Researcher: The target is a bacterial tetratricopeptide repeat protein, or possibly one domain of it.

Target sequence: MLITVYTALGQHDAAQRAAKTTLERCEKILAQDSHNGSALGHASVALAALGEGERAKERMERALLVDSDNITMRYNFACNLANYLHDKDAALEMLRPAFDQMGAGLVHHARIDPDLAPIRDDPRFQEMLRNAEQRLGGSD

Starting binder sequence: SSSSSSALNLSSSDLKELMQTLKDKVEFAAAEHGLDAEEIKKVAKTIAKILLDAGIVNDKIFEKIVEFLLN

Predicted structure:
Amino acid sequence: MLITVYTALGQHDAAQRAAKTTLERCEKILAQDSHNGSALGHASVALAALGEGERAKERMERALLVDSDNITMRYNFACNLANYLHDKDAALEMLRPAFDQMGAGLVHHARIDPDLAPIRDDPRFQEMLRNAEQRLGGSD
Amino acid sequence: SSSSSSALNLSSSDLKELMQTLKDKVEFAAAEHGLDAEEIKKVAKTIAKILLDAGIVNDKIFEKIVEFLLN
Repeated sequence: MLITVYTALGQHDAAQRAAKTTLERCEKILAQDSHNGSALGHASVALAALGEGERAKERMERALLVDSDNITMRYNFACNLANYLHDKDAALEMLRPAFDQMGAGLVHHARIDPDLAPIRDDPRFQEMLRNAEQRLGGSD
Repeated sequence: SSSSSSALNLSSSDLKELMQTLKDKVEFAAAEHGLDAEEIKKVAKTIAKILLDAGIVNDKIFEKIVEFLLN
């Protein structure tokens, strides 16, 4: 569960489970349009919430093949890898290309985003953040 | 100097990138948890408050941010 959702609703309010239904809907779309980036993205997050880590990562990779420079997608996939799958290495690797290109708004948010808390203290995250801040300060 | 912070002077493209990322997060959360309209509004307000508390946005645009995340 994303920390942001837990903060907003508490665990009782977020108890509704639609991940299986979302996955079934996405699978129907993908049967007709196997390269649908939105369906791949929603399927990956649903699979992560269901604990299907290998399948989730496969859908994420396919979604990024469809839209390889999608900063917002990489950012949110990293949040899900860290929070649903507890996979710090995968989250950091997902996030790195986004950090190289993110504008000032998303960089400042990443510094304090509760959904990145599981990886915030990792030296690799701090290095990526520092490099992004230097890039943005040097470029005006 | 504290006046050199870029968080309060985001370009329209930097703000749009941030807002689109957070809107996508709300949409994923709504689908995963089967959230109703009031629950989605609570999530959007929580995100906007995080931005406000961090100084990334100010209270003049707070309601616009919430409306964008809900749209």

Modeller: All structures and binding effects here are computed, not measured, and may be mistaken.

Researcher: Is L18K+Q20N+I47M a neutral change as far as binding goes?

Modeller: No, it's predicted to be highly detrimental, so the starting design remains the parent sequence. Binder L18 rests against target G105, L106 and H109, and binder I47 against target T4, while binder Q20 only grazes target T72. The variant has no reliable docked structure. Burying lysine's charge where leucine sat is a plausible cause.

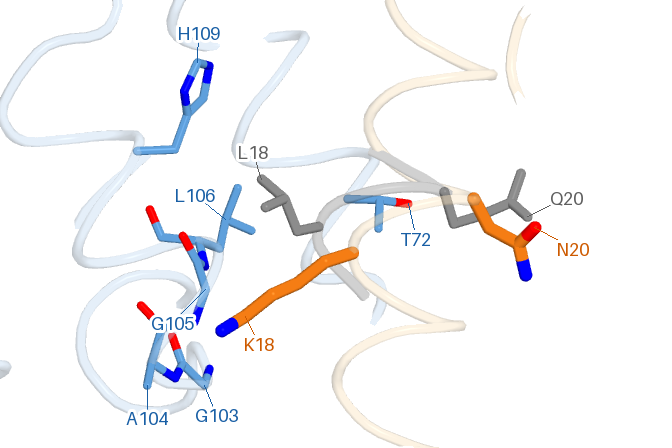
L18K and Q20N overlaid on the parent's pose near target T72, G105, L106 and H109, with old side chains gray, new ones orange and target residues blue. These views use one predicted model apiece and draw its polar contacts as dashes; the text follows the consensus of the predictions, so the two can differ.

Researcher: Is the D14F+E17M variant worth pursuing for binding?

Modeller: No, it's predicted to bind far worse, with no dependable placement. In the parent, binder D14 touches target G103, while binder E17 lies along target I71 and L106 and hydrogen-bonds to the G103 backbone. Methionine cannot supply that bond, and phenylalanine may crowd the same loop.

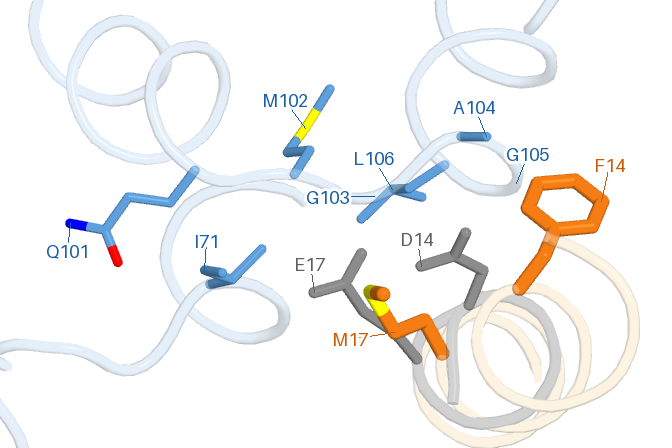
D14F and E17M overlaid on the parent's pose near target I71, G103 and L106.

Researcher: Assume D14E+L18N+T21L were introduced. Is binding predicted to drop?

Modeller: Yes, sharply, and the docking becomes uncertain. Binder T21 nestles among target T72, Y75 and L106, with a backbone hydrogen bond to N76. Leucine may be too large there, and asparagine makes the neighbouring binder position 18 polar. The effect of lengthening binder D14 can't be separated from these.

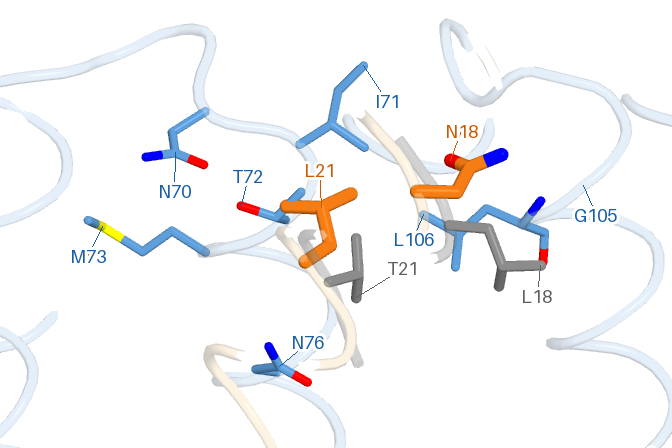
T21L and L18N overlaid on the parent's pose near target T72, N76 and L106.

Researcher: Is K25G+E32R+V43I a stronger or weaker binder than the parent sequence?

Modeller: Much weaker by prediction, with no trustworthy complex. Glycine removes binder K25's salt bridges to target D113 and D115, and tends to destabilise helices. Arginine puts a long, charged chain where binder E32 meets target V45 and Y84. Either seems more disruptive than enlarging binder V43 beside target A8 and L9.

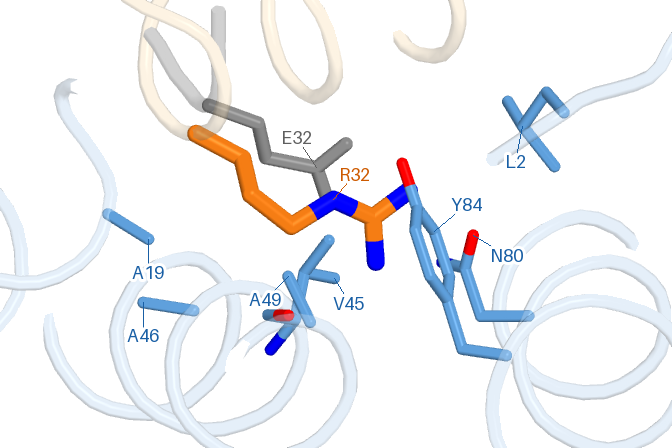
E32R overlaid on the parent's pose near target A19, V45 and Y84.

Researcher: If you tried L18Y+H33F+T46W, what outcome would you anticipate?

Modeller: A steep predicted decline, with the binder's position unresolved. Phenylalanine cannot keep binder H33's hydrogen bond to target Y84. Large rings also replace binder L18 and T46, the latter lying against target T7 and A8, so crowding is possible.

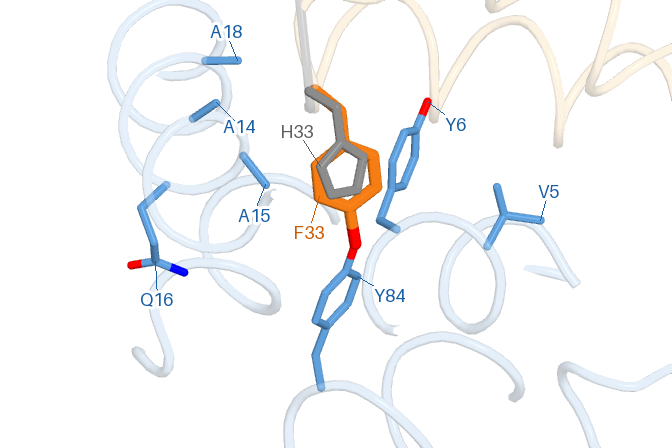
H33F near target V5, A15 and Y84.

Researcher: Is it true that L18Y+Q20L+V43L would leave binding unaffected?

Modeller: No, predicted binding falls heavily, and no clear arrangement emerges. Binder Q20 has little contact to lose, so suspicion falls on V43L, beside target A8 and L9, and on L18Y. Target G105 has no side chain, which lets a helix approach closely and may leave little room for tyrosine.

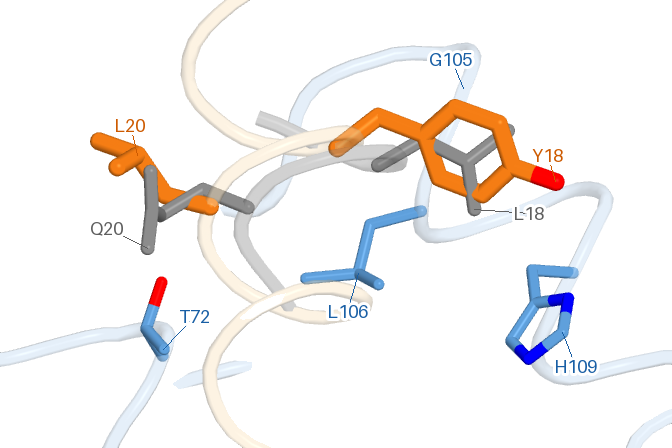
L18Y and Q20L near target T72, G105, L106 and H109.

Researcher: Is L10R+D24S+E39V neutral for binding?

Modeller: No, it's computed to be very detrimental, and the fit can't be established. Binder L10 covers target A104 and G105, a small nonpolar surface probably ill-suited to arginine. The variant also alters binder D24, which hydrogen-bonds to target T72, and binder E39, which touches target L9.

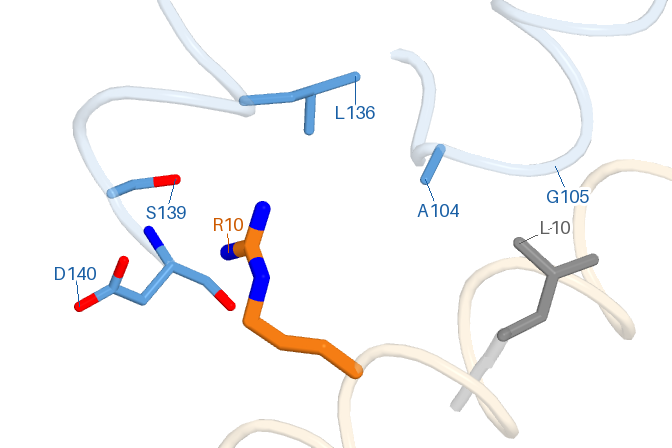
L10R overlaid on the parent's pose near target A104 and G105.

Researcher: Is the E17K+A31V variant worth pursuing?

Modeller: No, it's expected to bind far worse, without a credible docking. Lysine reverses binder E17's charge and cannot accept a hydrogen bond from the target G103 backbone. Binder A31 sits close enough to target T22 to bond through its own backbone, so branched valine may not fit.

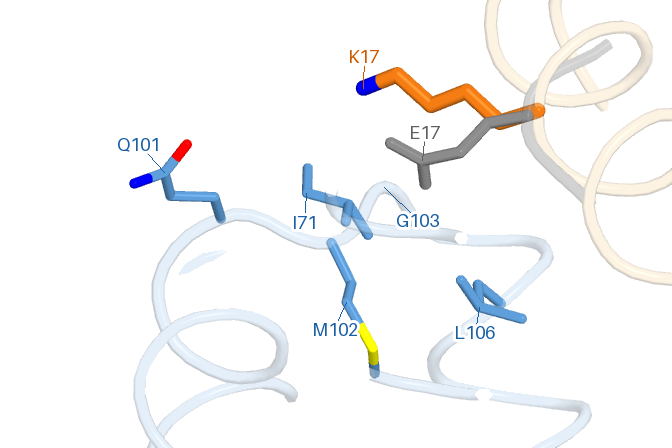
E17K overlaid on the parent's pose near target I71, G103 and L106.

Researcher: Assume E17D+L35Y were introduced. Is binding predicted to drop?

Modeller: Yes, by a lot, and the binder shifts. Binder D17 touches target T72 and L106 but loses I71 and the G103 bond, suggesting that reach matters as well as charge. Binder Y35 meets target Y6 instead of L9. Elsewhere, binder L18 leaves target L106, and binder H33 loses its bond to target Y84.

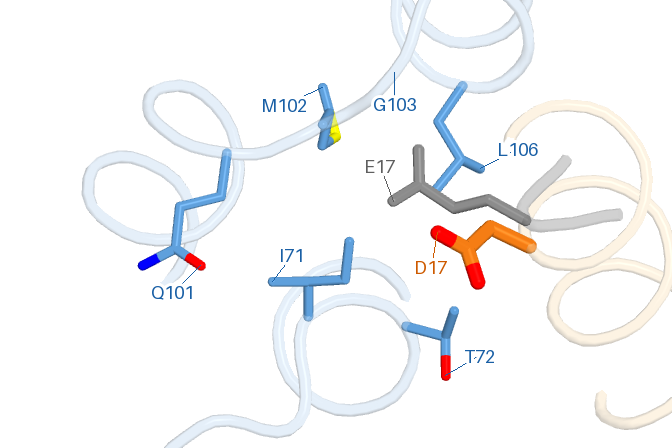
E17D near target I71, T72, G103 and L106.

Researcher: Is K25V+H33Q stronger or weaker than the parent sequence?

Modeller: Far weaker in the prediction, with no settled binding mode. Valine cannot pair with target D113 and D115 as binder K25 does. Glutamine can hydrogen-bond, but may not reproduce the way binder H33's ring fits against target M1 while bonding to Y84.

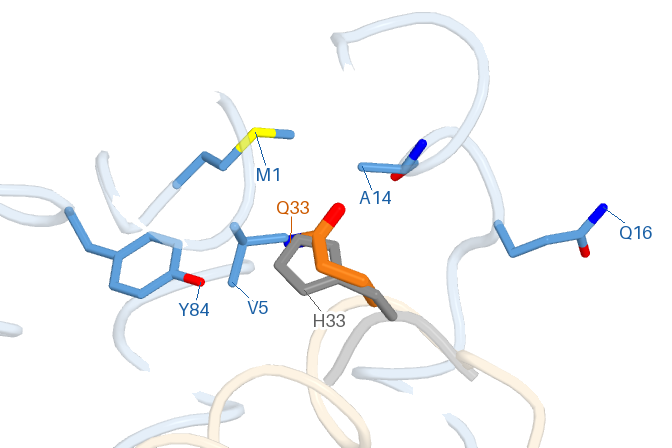
H33Q overlaid on the parent's pose near target M1, V5 and Y84.

Researcher: What would you anticipate from A7S+L18D+D24S?

Modeller: A large predicted decline, again without a reliable complex. Binder A7 has no lasting target contact, and serine may not preserve binder D24's bond to target T72. The likeliest problem is aspartate at binder position 18, where a charge would lose its surrounding water against target G105 and L106.

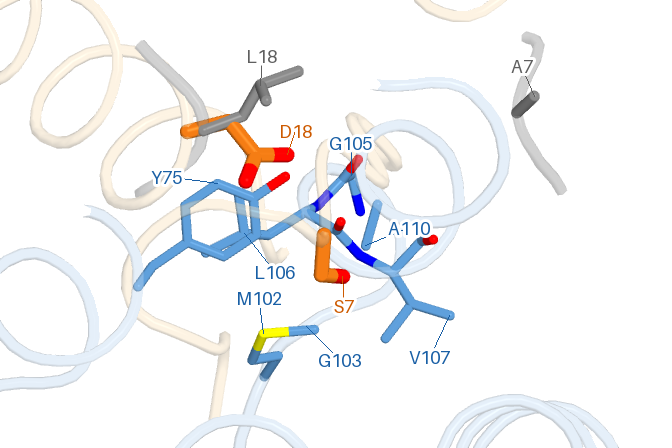
L18D and A7S overlaid on the parent's pose, with target G105 and L106 shown.

Researcher: Is it true that D24F+F28Y+E32I would leave binding unaffected?

Modeller: No, predicted binding rises, and this becomes the parent sequence. Binder F24 lies against target T72 in place of a hydrogen bond. Binder Y28 keeps target G41, H42 and V45 and also reaches N76 and F77. Binder I32 gives up the hydrogen bond to target Y84, but still touches Y84 and V45, keeps its backbone bond to A19, and adds nonpolar contact with A19 and A46. Exchanging acids for hydrophobic surface seems to suit this region, though no single change can be credited.

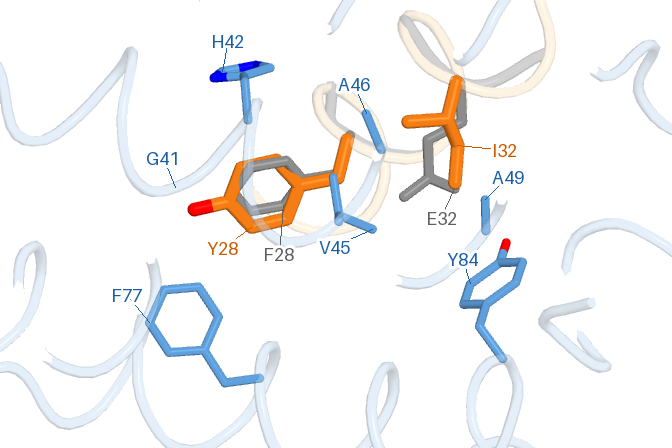
E32I and F28Y near target H42, V45, A46, F77 and Y84.

Researcher: Is D14S+L18F+L51F a neutral change for binding?

Modeller: No, it's predicted to be severely detrimental, and the placement becomes doubtful. Binder L18 and L51 both lean on target H109, so two phenylalanines may overfill that space. Serine also shortens binder D14 beside target G103. Even a hydrophobic replacement for leucine need not share its fit.

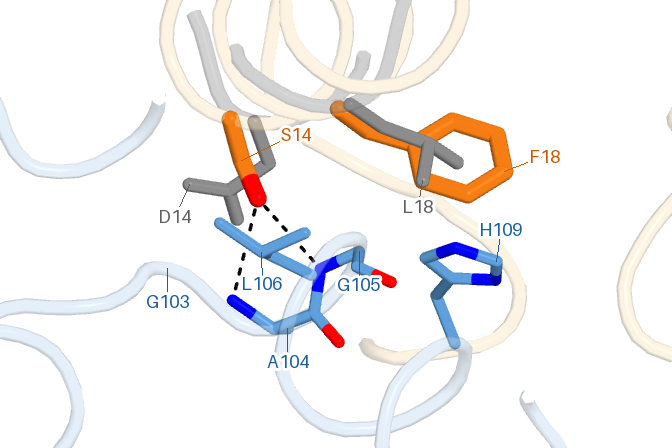
L18F and D14S near target G103, G105, L106 and H109.

Researcher: Is the K25R+G34R+L35R variant worth pursuing?

Modeller: No, its modelled binding is far worse. Binder R25 keeps the salt bridges to target D113 and D115 and adds a hydrogen bond to N76. But binder R34 lands near the target's own R25, where repulsion is likely, and binder R35 loses leucine's contact with target L9. Binder F24 also moves off target T72, and binder Y28 off target G41 and N76.

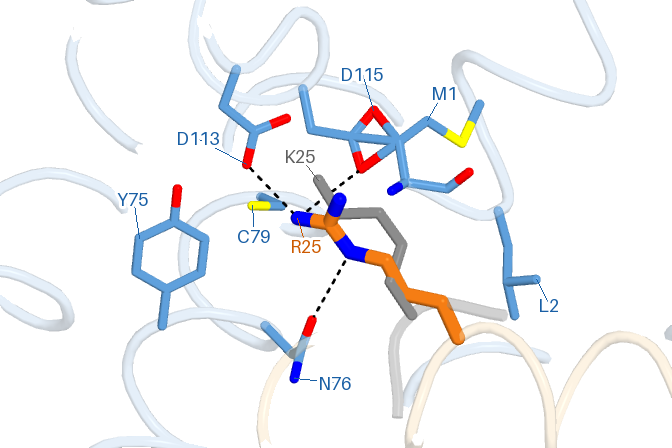
K25R near target N76, D113 and D115.

Researcher: Assume E27K+L69I were introduced. Is binding predicted to drop?

Modeller: No, it's predicted to rise, and this is the new parent sequence. Binder position 27 only brushes target H42 with either side chain, and position 69 has no persistent target contact. Binder T21 gains a hydrogen bond to target T72, while binder I56 loses touch with target H109. The contacts don't clearly explain the gain.

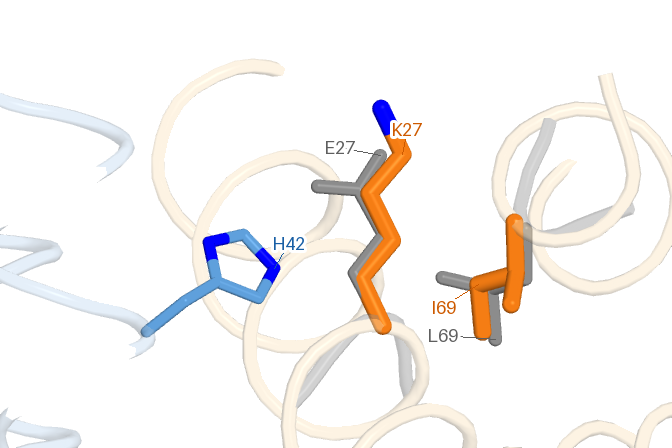
E27K and L69I, with target H42 shown.

Researcher: Is A7M+K42R stronger or weaker than the parent sequence?

Modeller: Neither, it's predicted to be about on par, so the parent stays. Binder position 7 remains without steady contact. Binder R42 keeps lysine's contact with target L9 and adds a hydrogen bond to the A8 backbone, which may gain little over bonding to water.

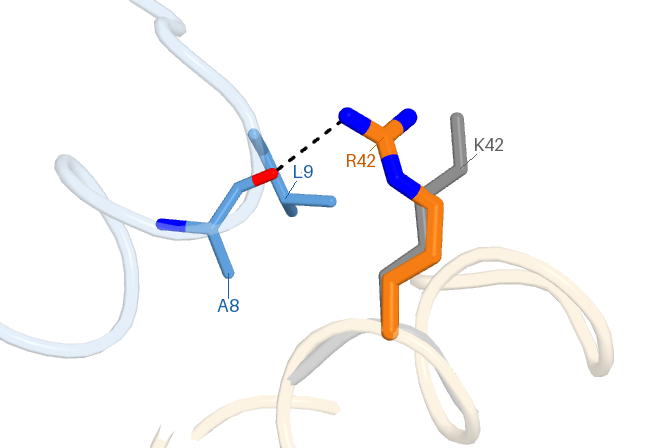
K42R near target A8 and L9.

Researcher: If you tried A7V+E17S, what would you anticipate?

Modeller: A predicted decline. In the parent, binder E17 touches target I71, M102 and L106 and bonds to the G103 backbone. Serine merely skims target T72 and L106. Since binder position 7 makes no steady contact before or after, losing glutamate's reach is the likelier cause.

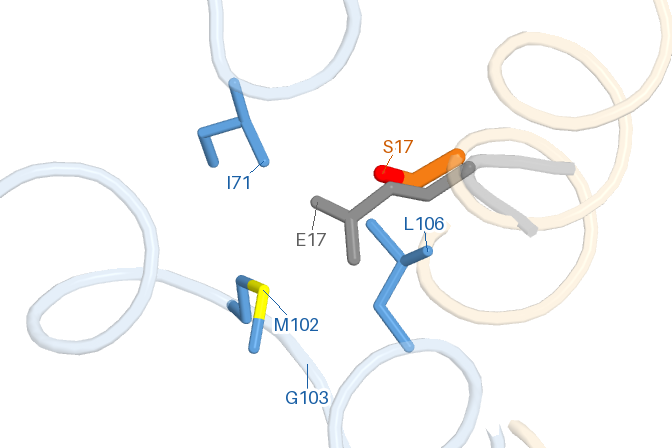
E17S near target I71, M102, G103 and L106.

Researcher: Is it true that K27E+V43I+L51F would leave binding unaffected?

Modeller: No, predicted binding drops greatly. Binder E27 still grazes target H42, binder I43 keeps target A8 and L9, and binder F51 keeps target H109. Target I112 trades binder A54 for I50, but that hardly explains so large a loss. Undoing E27K or subtle crowding could contribute.

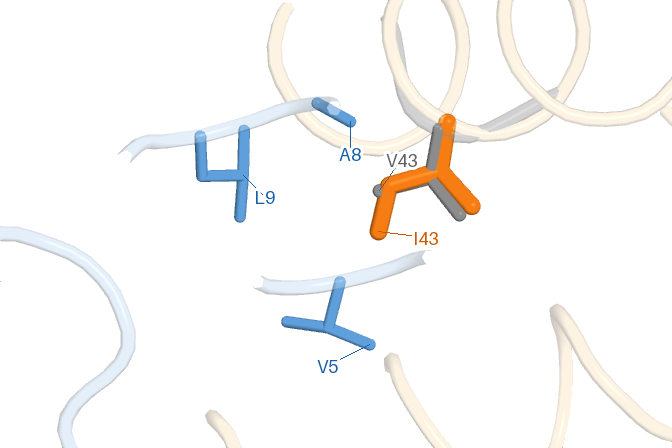
V43I near target V5, A8 and L9.

Researcher: Is H33V+V43W neutral for binding?

Modeller: No, it's predicted to be detrimental. Binder V33 loses histidine's contacts with target M1 and Y84, including the hydrogen bond. Binder W43 meets target L2 instead of A8 and L9, while binder K25 loses L2 and binder I32 loses its backbone bond to target A19. Tryptophan's bulk may displace its neighbours.

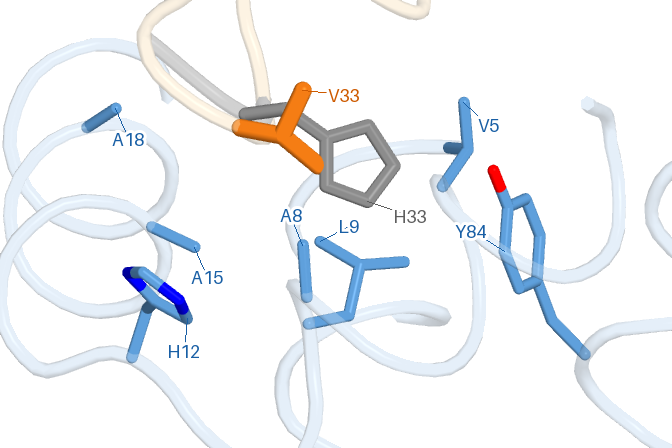
H33V near target A15, A18 and Y84.

Researcher: Which design comes out best overall?

Modeller: The one carrying D24F+F28Y+E32I and E27K+L69I. It is predicted to bind far better than the start, with a confidently modelled interface.

Final sequence: SSSSSSALNLSSSDLKELMQTLKFKVKYAAAIHGLDAEEIKKVAKTIAKILLDAGIVNDKIFEKIVEFILN

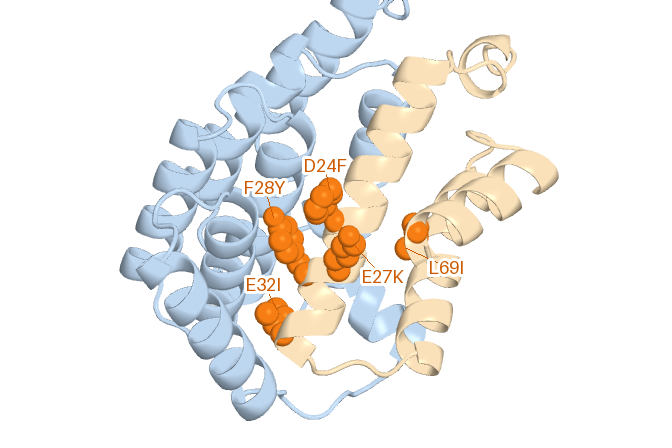
The final complex, with the target pale blue, the binder pale orange and side chains that differ from the start as orange spheres.

Researcher: What does this target want from a binder?

Modeller: The changes came in groups, so preferences at single positions are inferences. On the binder's first helix, the predictions favor glutamate at 17 to reach the target G103 backbone, leucine at 18 against target G105, L106 and H109, and threonine at 21 beside target T72. They favor a positive charge at 25 for target D113 and D115, and histidine at 33 for target Y84. Aromatics at 24 and 28 with isoleucine at 32 suit the surface spanning target T72, H42, V45 and A46. Lysine at 27 with isoleucine at 69 is also favored, for unclear reasons.

Elsewhere, they favor keeping binder L10 against target A104, L35 and V43 against target L9, and L51 against target H109. They argue against replacing binder L18, shortening E17, removing the charge at 25, adding bulk at 43 or 51, and placing positive charge near target R25.